# Mutating a Minibinder Against a PemK/MazF Toxin

The starting design was a 72-residue minibinder set against a type II toxin-antitoxin system PemK/MazF family toxin from Pasteurellaceae. All structures and binding outcomes here were computed, not measured.

Target sequence: MLIAELKWVDYNVPTRDDASLIILKPAYCLNLTLAIGAKDESGSDFFYTNIFNLGMIQREKLLMINKGIVIDLYTLDEIENHLKAIINKISGETWNDIVVQLKEYFDWEYQ

Starting binder sequence: SIVDMFIGYTDEELEIVKAITREQMAEVKAKIEPLRGQVTPEARALHREDGILRARLQGAEYRLAKNAAAAQ

A model of the two together, with the target as the first chain:
């Protein structure tokens, strides 16, 4: 039985400090790259999602995004802990079984 | 951010952006393929580039949807 594990997160901005400041803005949307693989194995596939706050929804009135997570959190550590909690609940007999479940939350690099 | 990209672009311009971005992604993905499964600094840098290009595609698609909504 394989268990999904978040290996690292990239916020697709120059520095982690930049991301920390962005998520404090009244309205933000930030694209994430996630390295997710099996627990106790090296290697990963890459997945993508968006995080945004209520202020972004209020500003845009209609927010049409394929994959996204609404966040009411103020630190990257809190966001990452919640992402880890979601991902760590996913398991399967094969990596593909895990990928099918991950695709409910994230866009997979190969599709 | 993907919601702020390409403000003022026409649908034609957005389709051109998408086409160029897809070509750039194909080049990056070719560099990623021999590194598949790795989380080394080199692999992470390439996947960051791929993520930025993917966000650009999403930004163009978002703008097309907003243009369509505004036309209603």
């Amino acid at each position: 039985m394989l268990i999904a594990e978040l290996k690292w997160v990239d916020y697709n901005v120059p520095t982690r400090d930049d991301a920390s400041l962005i998520i404090l803005k009244p309205a933000y949307c930030l694209n994430l790259t996630l390295a997710i693989g099996a627990k106790d194995e090296s290697g990963s596939d890459f997945f993508y999602t968006n995080i945004f706050n209520l202020g972004m929804i209020q500003r845009e009135k209609l927010l049409m995004i394929n994959k996204g997570i609404v966040i009411d959190l103020y630190t990257l550590d809190e966001i990452e802990n919640h992402l880890k909690a979601i991902i760590n609940k996913i398991s399967g007999e094969t990596w593909n079984d895990i990928v099918v479940q991950l695709k409910e939350y994230f866009d997979w690099e190969y599709q | 951010s993907i919601v702020d990209m390409f403000i003022g672009y026409t649908d034609e311009e957005l389709e051109i952006v998408k086409a160029i971005t897809r070509e750039q992604m194909a080049e990056v993905k070719a560099k990623i393929e021999p590194l598949r499964g790795q989380v080394t600094p080199e692999a992470r840098a390439l996947h960051r580039e791929d993520g930025i290009l993917r966000a650009r595609l999403q930004g163009a698609e978002y703008r097309l949807a907003k243009n369509a909504a505004a036309a209603q």

The binder laid its second helix across the target's strands. Along that helix, R44, H47, D50 and R54 met an aromatic patch of target W8, F46 and Y48, while R48 and R54 formed salt bridges with target D10 and D107, respectively. Farther on, Y62 and K66 reached target E60.

Loops extended this footprint. The binder's first three residues gathered around target C29, and its R36 and G37 hydrogen-bonded to target Y110 and S44, respectively. Below, residues belong to the binder unless marked as the target's, and each variant is compared with the reference, the best design up to that point.

## 1. V3F

The V3F variant was predicted to bind far more tightly than the starting design. In the N-terminal loop, valine had rested against target C29 and M56. Phenylalanine kept both and also reached target E60 and L62, suggesting that its ring covered surface too distant for valine. Elsewhere, H47 gained a hydrogen bond to target Y48, though a few other contacts lapsed. This variant became the reference.

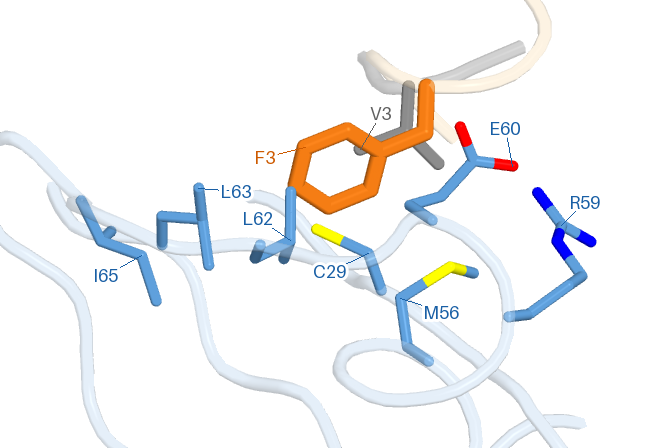
V3F beside target C29, M56, E60 and L62, with the old side chain gray, the new one orange and target residues blue. Here and below, any dashes link polar atoms that lie close in one sampled model; only those that persist from model to model count as bonds in the text.

## 2. G51P and A55G

With G51P and A55G in the second helix, modelled binding dropped sharply. Proline settled against target N12 and Y48, which glycine had only grazed, while position 55 lost most of its contact with target N31. Both new residues tend to destabilize helices, so either may have disturbed the main binding surface. Neither was kept.

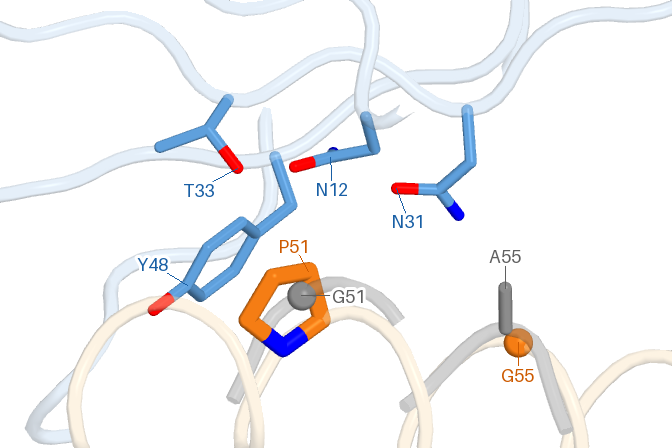
G51P and A55G with target N12, N31, T33 and Y48.

## 3. R44W and I52N

The computed change for R44W with I52N was a large decrease in binding. Tryptophan retained the helix's contact with target W8 and added target F46, but asparagine scarcely reached target N12, where isoleucine had packed. G37 also lost its backbone hydrogen bond to target S44. Added bulk or lost packing could have been responsible, and the pair was discarded.

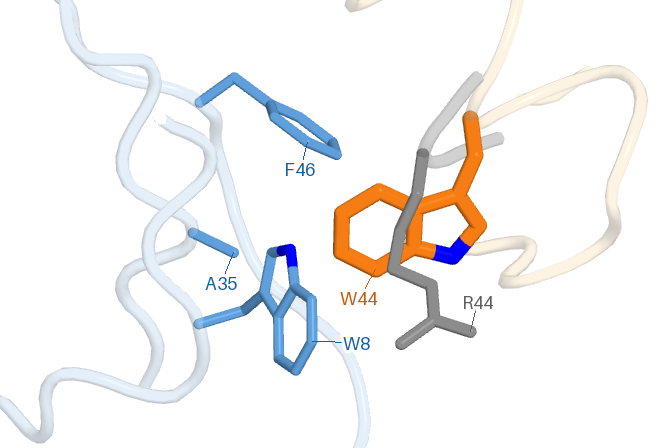
R44W with target W8, A35 and F46.

## 4. S1N

The verdict on S1N was essentially unchanged predicted binding. Serine had lain against target C29, whereas asparagine only brushed target Y28, C29 and M56. The contact made by this terminal residue apparently mattered little, and the reference kept serine.

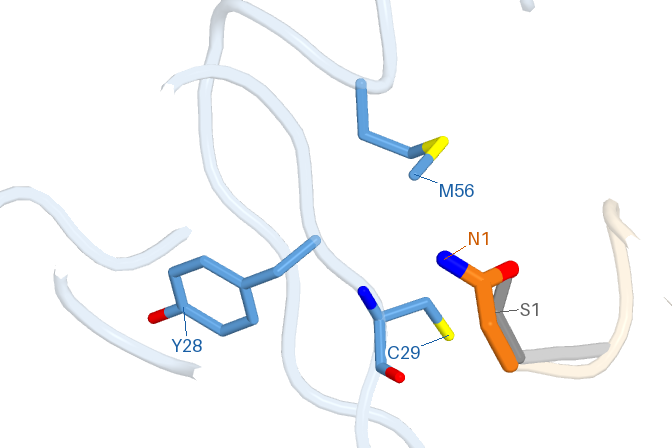
S1N near target Y28, C29 and M56.

## 5. S1T and Y62W

Once S1T and Y62W were introduced, the modelled interaction weakened. Threonine made only glancing contact with target C29. Late in the second helix, tryptophan packed against target E60 and L62 but lost tyrosine's hydrogen bond to that glutamate. The missing hydroxyl was a plausible cause, although threonine may have contributed. Both mutations were dropped.

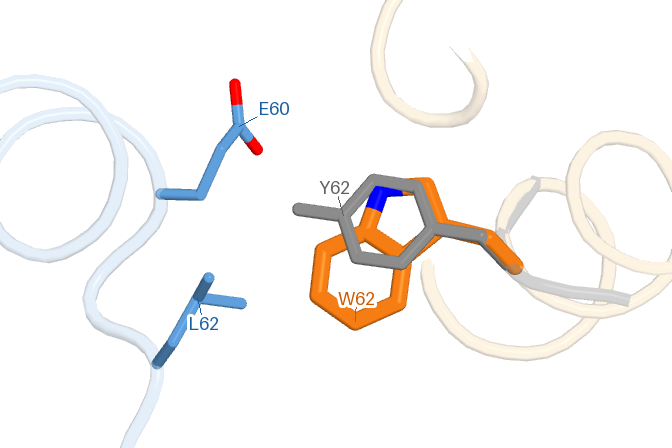
Y62W beside target E60 and L62.

## 6. K29L and R54M

The variant carrying K29L and R54M was predicted to bind far less tightly than the reference. Position 29, in the first helix, hardly met target E109 before or after. Methionine at 54 still lay against target Y48 but, being uncharged, could not preserve the salt bridge to target D107. That loss seemed the likelier explanation, though hydrogen bonds from G37 and H47 also disappeared. The reference stood.

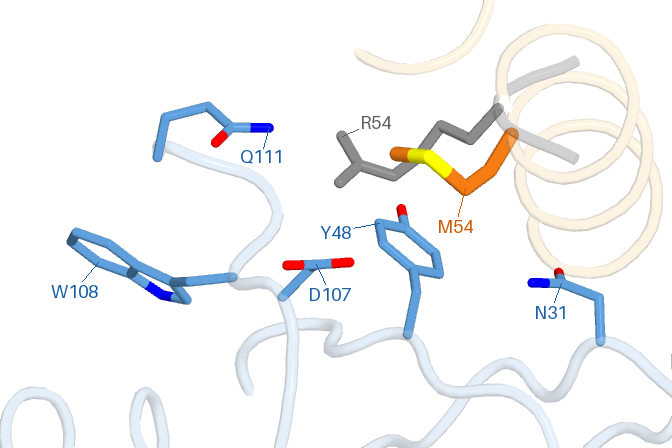
R54M with target N31, Y48 and D107.

## 7. R44Q

With R44Q alone, predicted binding fell. Glutamine packed against target W8 as arginine had, and nearby V39 gained contacts with target W8 and G43. These contacts did not explain the decline, and the reference retained arginine.

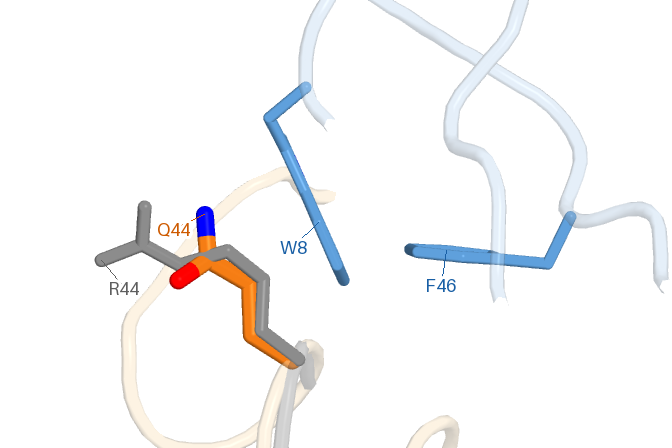
R44Q beside target W8 and F46.

## 8. I2A

For I2A, the computed effect was a large loss of affinity. Isoleucine had reached from the N-terminal loop to target C29, while alanine found no lasting partner. Q58 also lost its hydrogen bond to target N50. A substantial hydrophobic side chain probably helped seat this loop, so isoleucine stayed.

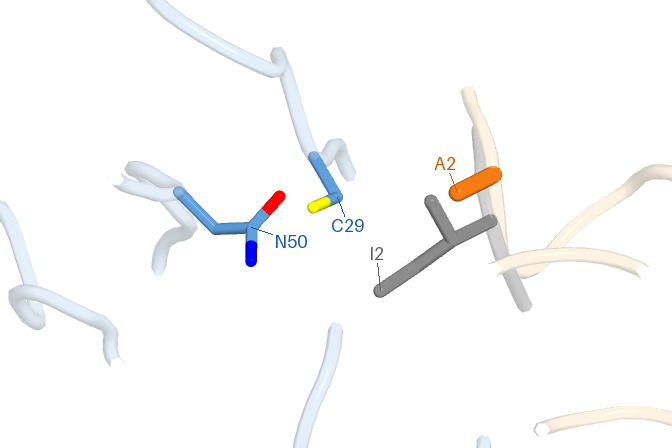
I2A with target C29 and N50.

## 9. R44M and R48I

The prediction for R44M with R48I was greatly reduced binding. Methionine preserved the contact with target W8. Isoleucine at 48 lay against target W8, D10 and T33, but gave up arginine's salt bridge to target D10 and its hydrogen bond to the backbone of target V13. Nonpolar packing was probably a poor substitute beside a carboxylate, though R44M may have shared the cost. Neither was retained.

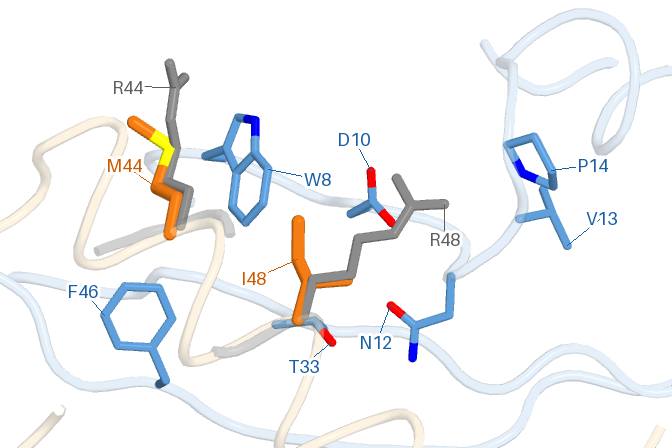
R48I and R44M with target W8, D10, V13 and T33.

## 10. H47N

When H47N entered the second helix, the modelled interaction weakened greatly. Like histidine, asparagine touched target F46 and hydrogen-bonded to target Y48, so the contacts offered no clear reason. The histidine ring may simply have fitted these aromatic neighbours better than a small amide. It remained in the reference.

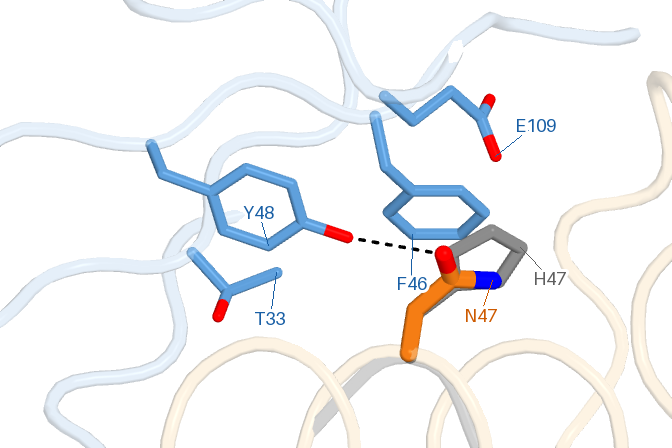
H47N among target T33, F46, Y48 and E109.

## 11. R36I

The R36I variant was expected to bind less tightly than the reference. In the loop between the helices, arginine had both leaned on target Y110 and hydrogen-bonded to it. Isoleucine kept only the packing, which suggested that the polar interaction was useful. The mutation was set aside.

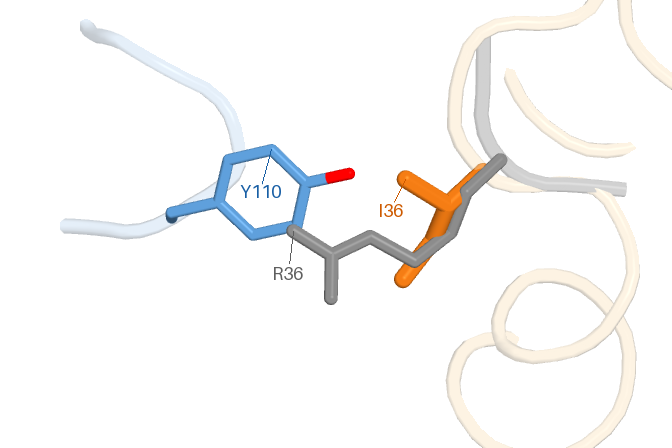
R36I beside target Y110.

## 12. S1N and D50Y

With S1N and D50Y together, modelled binding rose. Asparagine touched target C29 as serine had. In the second helix, tyrosine replaced aspartate's hydrogen bond to target Y48 with packing, and R54 settled against target D107. Because S1N alone had made little difference to the same reference, D50Y probably supplied the gain, perhaps by extending the aromatic patch or removing a negative charge from an acidic neighbourhood. Both mutations joined V3F in the reference.

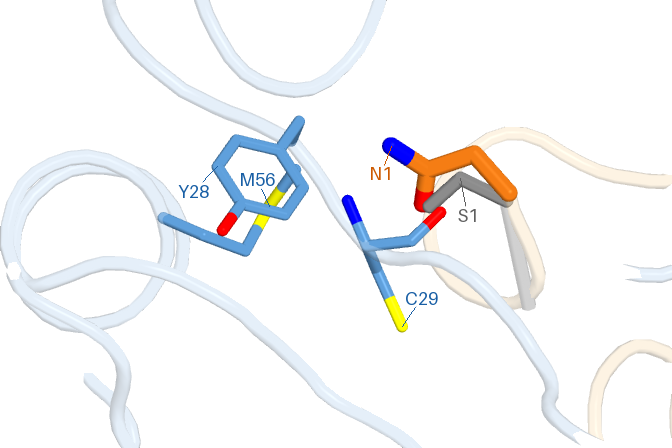
S1N with target Y28, C29 and M56.

## 13. V39N and R44Q

The computed change for V39N with R44Q was an increase in binding. Asparagine maintained the loop's contact with target S44. Glutamine kept the packing against target W8 and F46 and added a hydrogen bond to the tryptophan, while A43 gained contact with target F46.

R44Q alone had been unfavorable in variant 7, where that hydrogen bond was absent. Its effect therefore seemed to depend on its surroundings, whether N39 or the mutations adopted in between. Both mutations were carried forward.

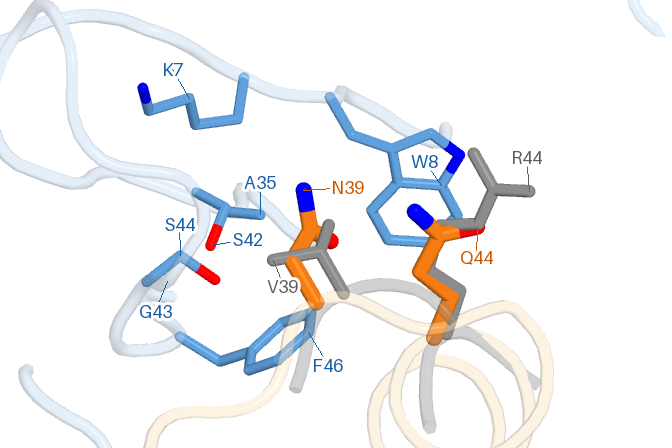
V39N and R44Q with target W8, G43, S44 and F46.

## 14. Y50E and Q58Y

The verdict on Y50E with Q58Y was reduced predicted binding. Glutamate still lay against target Y48, but without an aromatic ring. Position 58 switched its hydrogen bond from target N50 to target D107, and R54 lost its salt bridge to that aspartate. The new tyrosine may have displaced R54, or the negative charge at 50 may have been costly. The reference was unchanged.

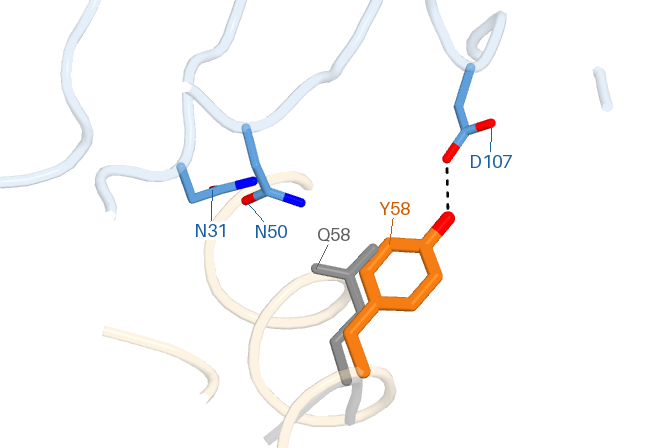
Q58Y with target N31, N50 and D107.

## 15. D4E and Y62H

After D4E and Y62H were introduced, the modelled interaction stayed about as strong. Glutamate preserved the N-terminal loop's salt bridge to target R59 and avoided aspartate's close approach to the like-charged target E60. Histidine kept the hydrogen bond to target E60 but lost tyrosine's packing there. Either the conserved polar contacts sufficed or opposing effects cancelled. Neither mutation was adopted.

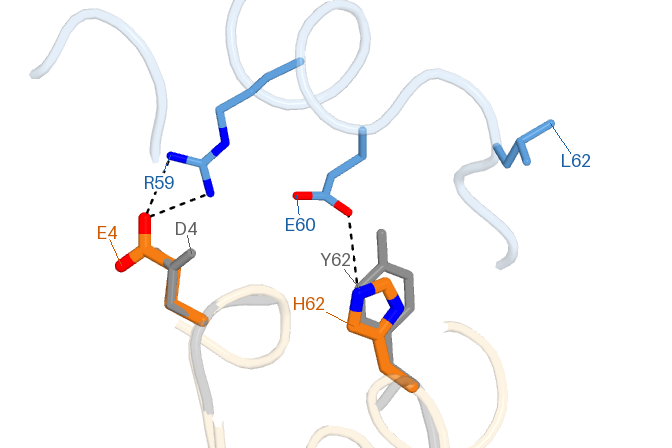
D4E and Y62H with target R59, E60 and L62.

## 16. Q44F and Y62E

The variant with Q44F and Y62E was predicted to bind much less tightly than the reference. Phenylalanine touched target F46 but lost hold of target W8, and the nearby loop lost its contacts with target S44. Glutamate at 62 made no stable contact, plausibly because target E60 repelled it. With both ends of the helix affected, the cause could not be assigned, and the pair was rejected.

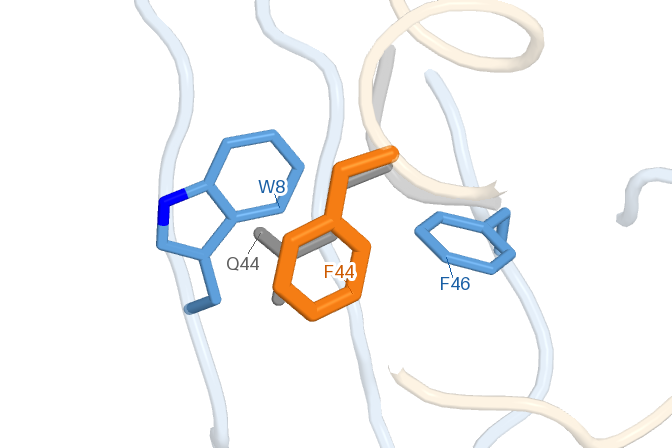
Q44F beside target W8 and F46.

## 17. G37L and N39Y

With G37L and N39Y in the connecting loop, computed binding fell steeply. Tyrosine added hydrogen bonds to the backbone of target G43 and S44, but leucine lost glycine's backbone bond to the latter, and Q44 lost its hydrogen bond to target W8. The loop may have needed glycine's conformational freedom, or lacked room for larger side chains. Neither mutation was kept.

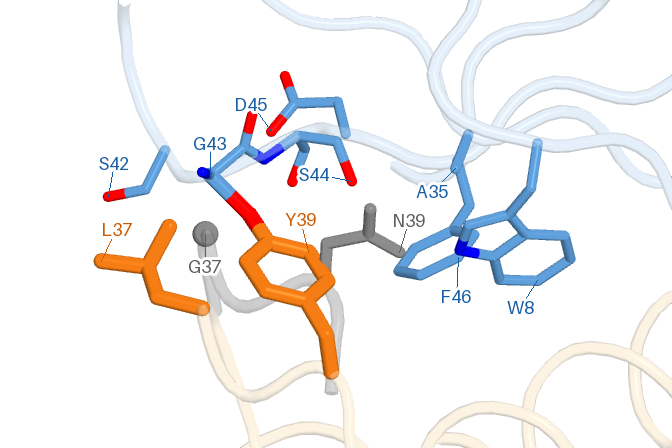
N39Y and G37L with target W8, G43, S44 and F46.

## The resulting design

The best design was variant 13, carrying S1N, V3F, V39N, R44Q and D50Y. It was predicted to bind far better than the starting design, and its interface was modelled with confidence.

Final binder sequence: NIFDMFIGYTDEELEIVKAITREQMAEVKAKIEPLRGQNTPEAQALHREYGILRARLQGAEYRLAKNAAAAQ

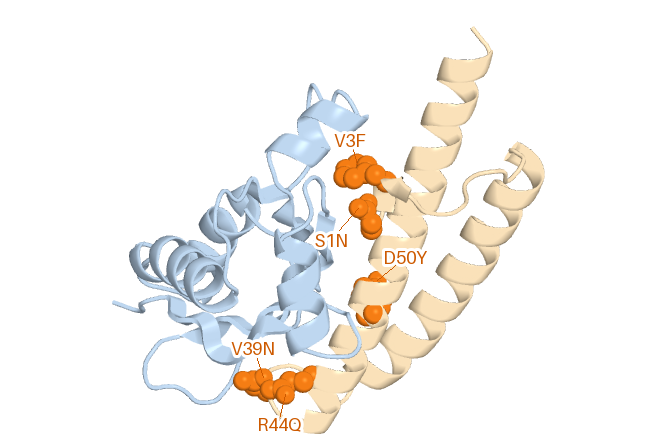
The final complex, with the target pale blue, the binder pale orange and side chains that differ from the start as orange spheres.

## What the target wants from a binder

The predictions favored hydrophobic bulk around target C29 and M56, supplied by I2 and F3, while position 1 accepted serine or asparagine. Along the second helix, they favored rings at H47 and Y50 against the target's aromatic patch, flanked by R48 and R54 pairing with target D10 and D107. Hydrogen bonds completed the preferred interface: R36 to target Y110, the G37 backbone to target S44, Q58 to target N50, and tyrosine or perhaps histidine at 62 to target E60. Glutamine at 44 was favored only in the design that also held N1, N39 and Y50.

The predictions argued against shrinking I2 or H47 and against making R36 nonpolar. Less certainly, because the mutations came in pairs, they also disfavored removing the arginine salt bridges, adding proline or glycine to the second helix, placing bulky residues at 37, 39 or 44, and setting a negative charge opposite target E60.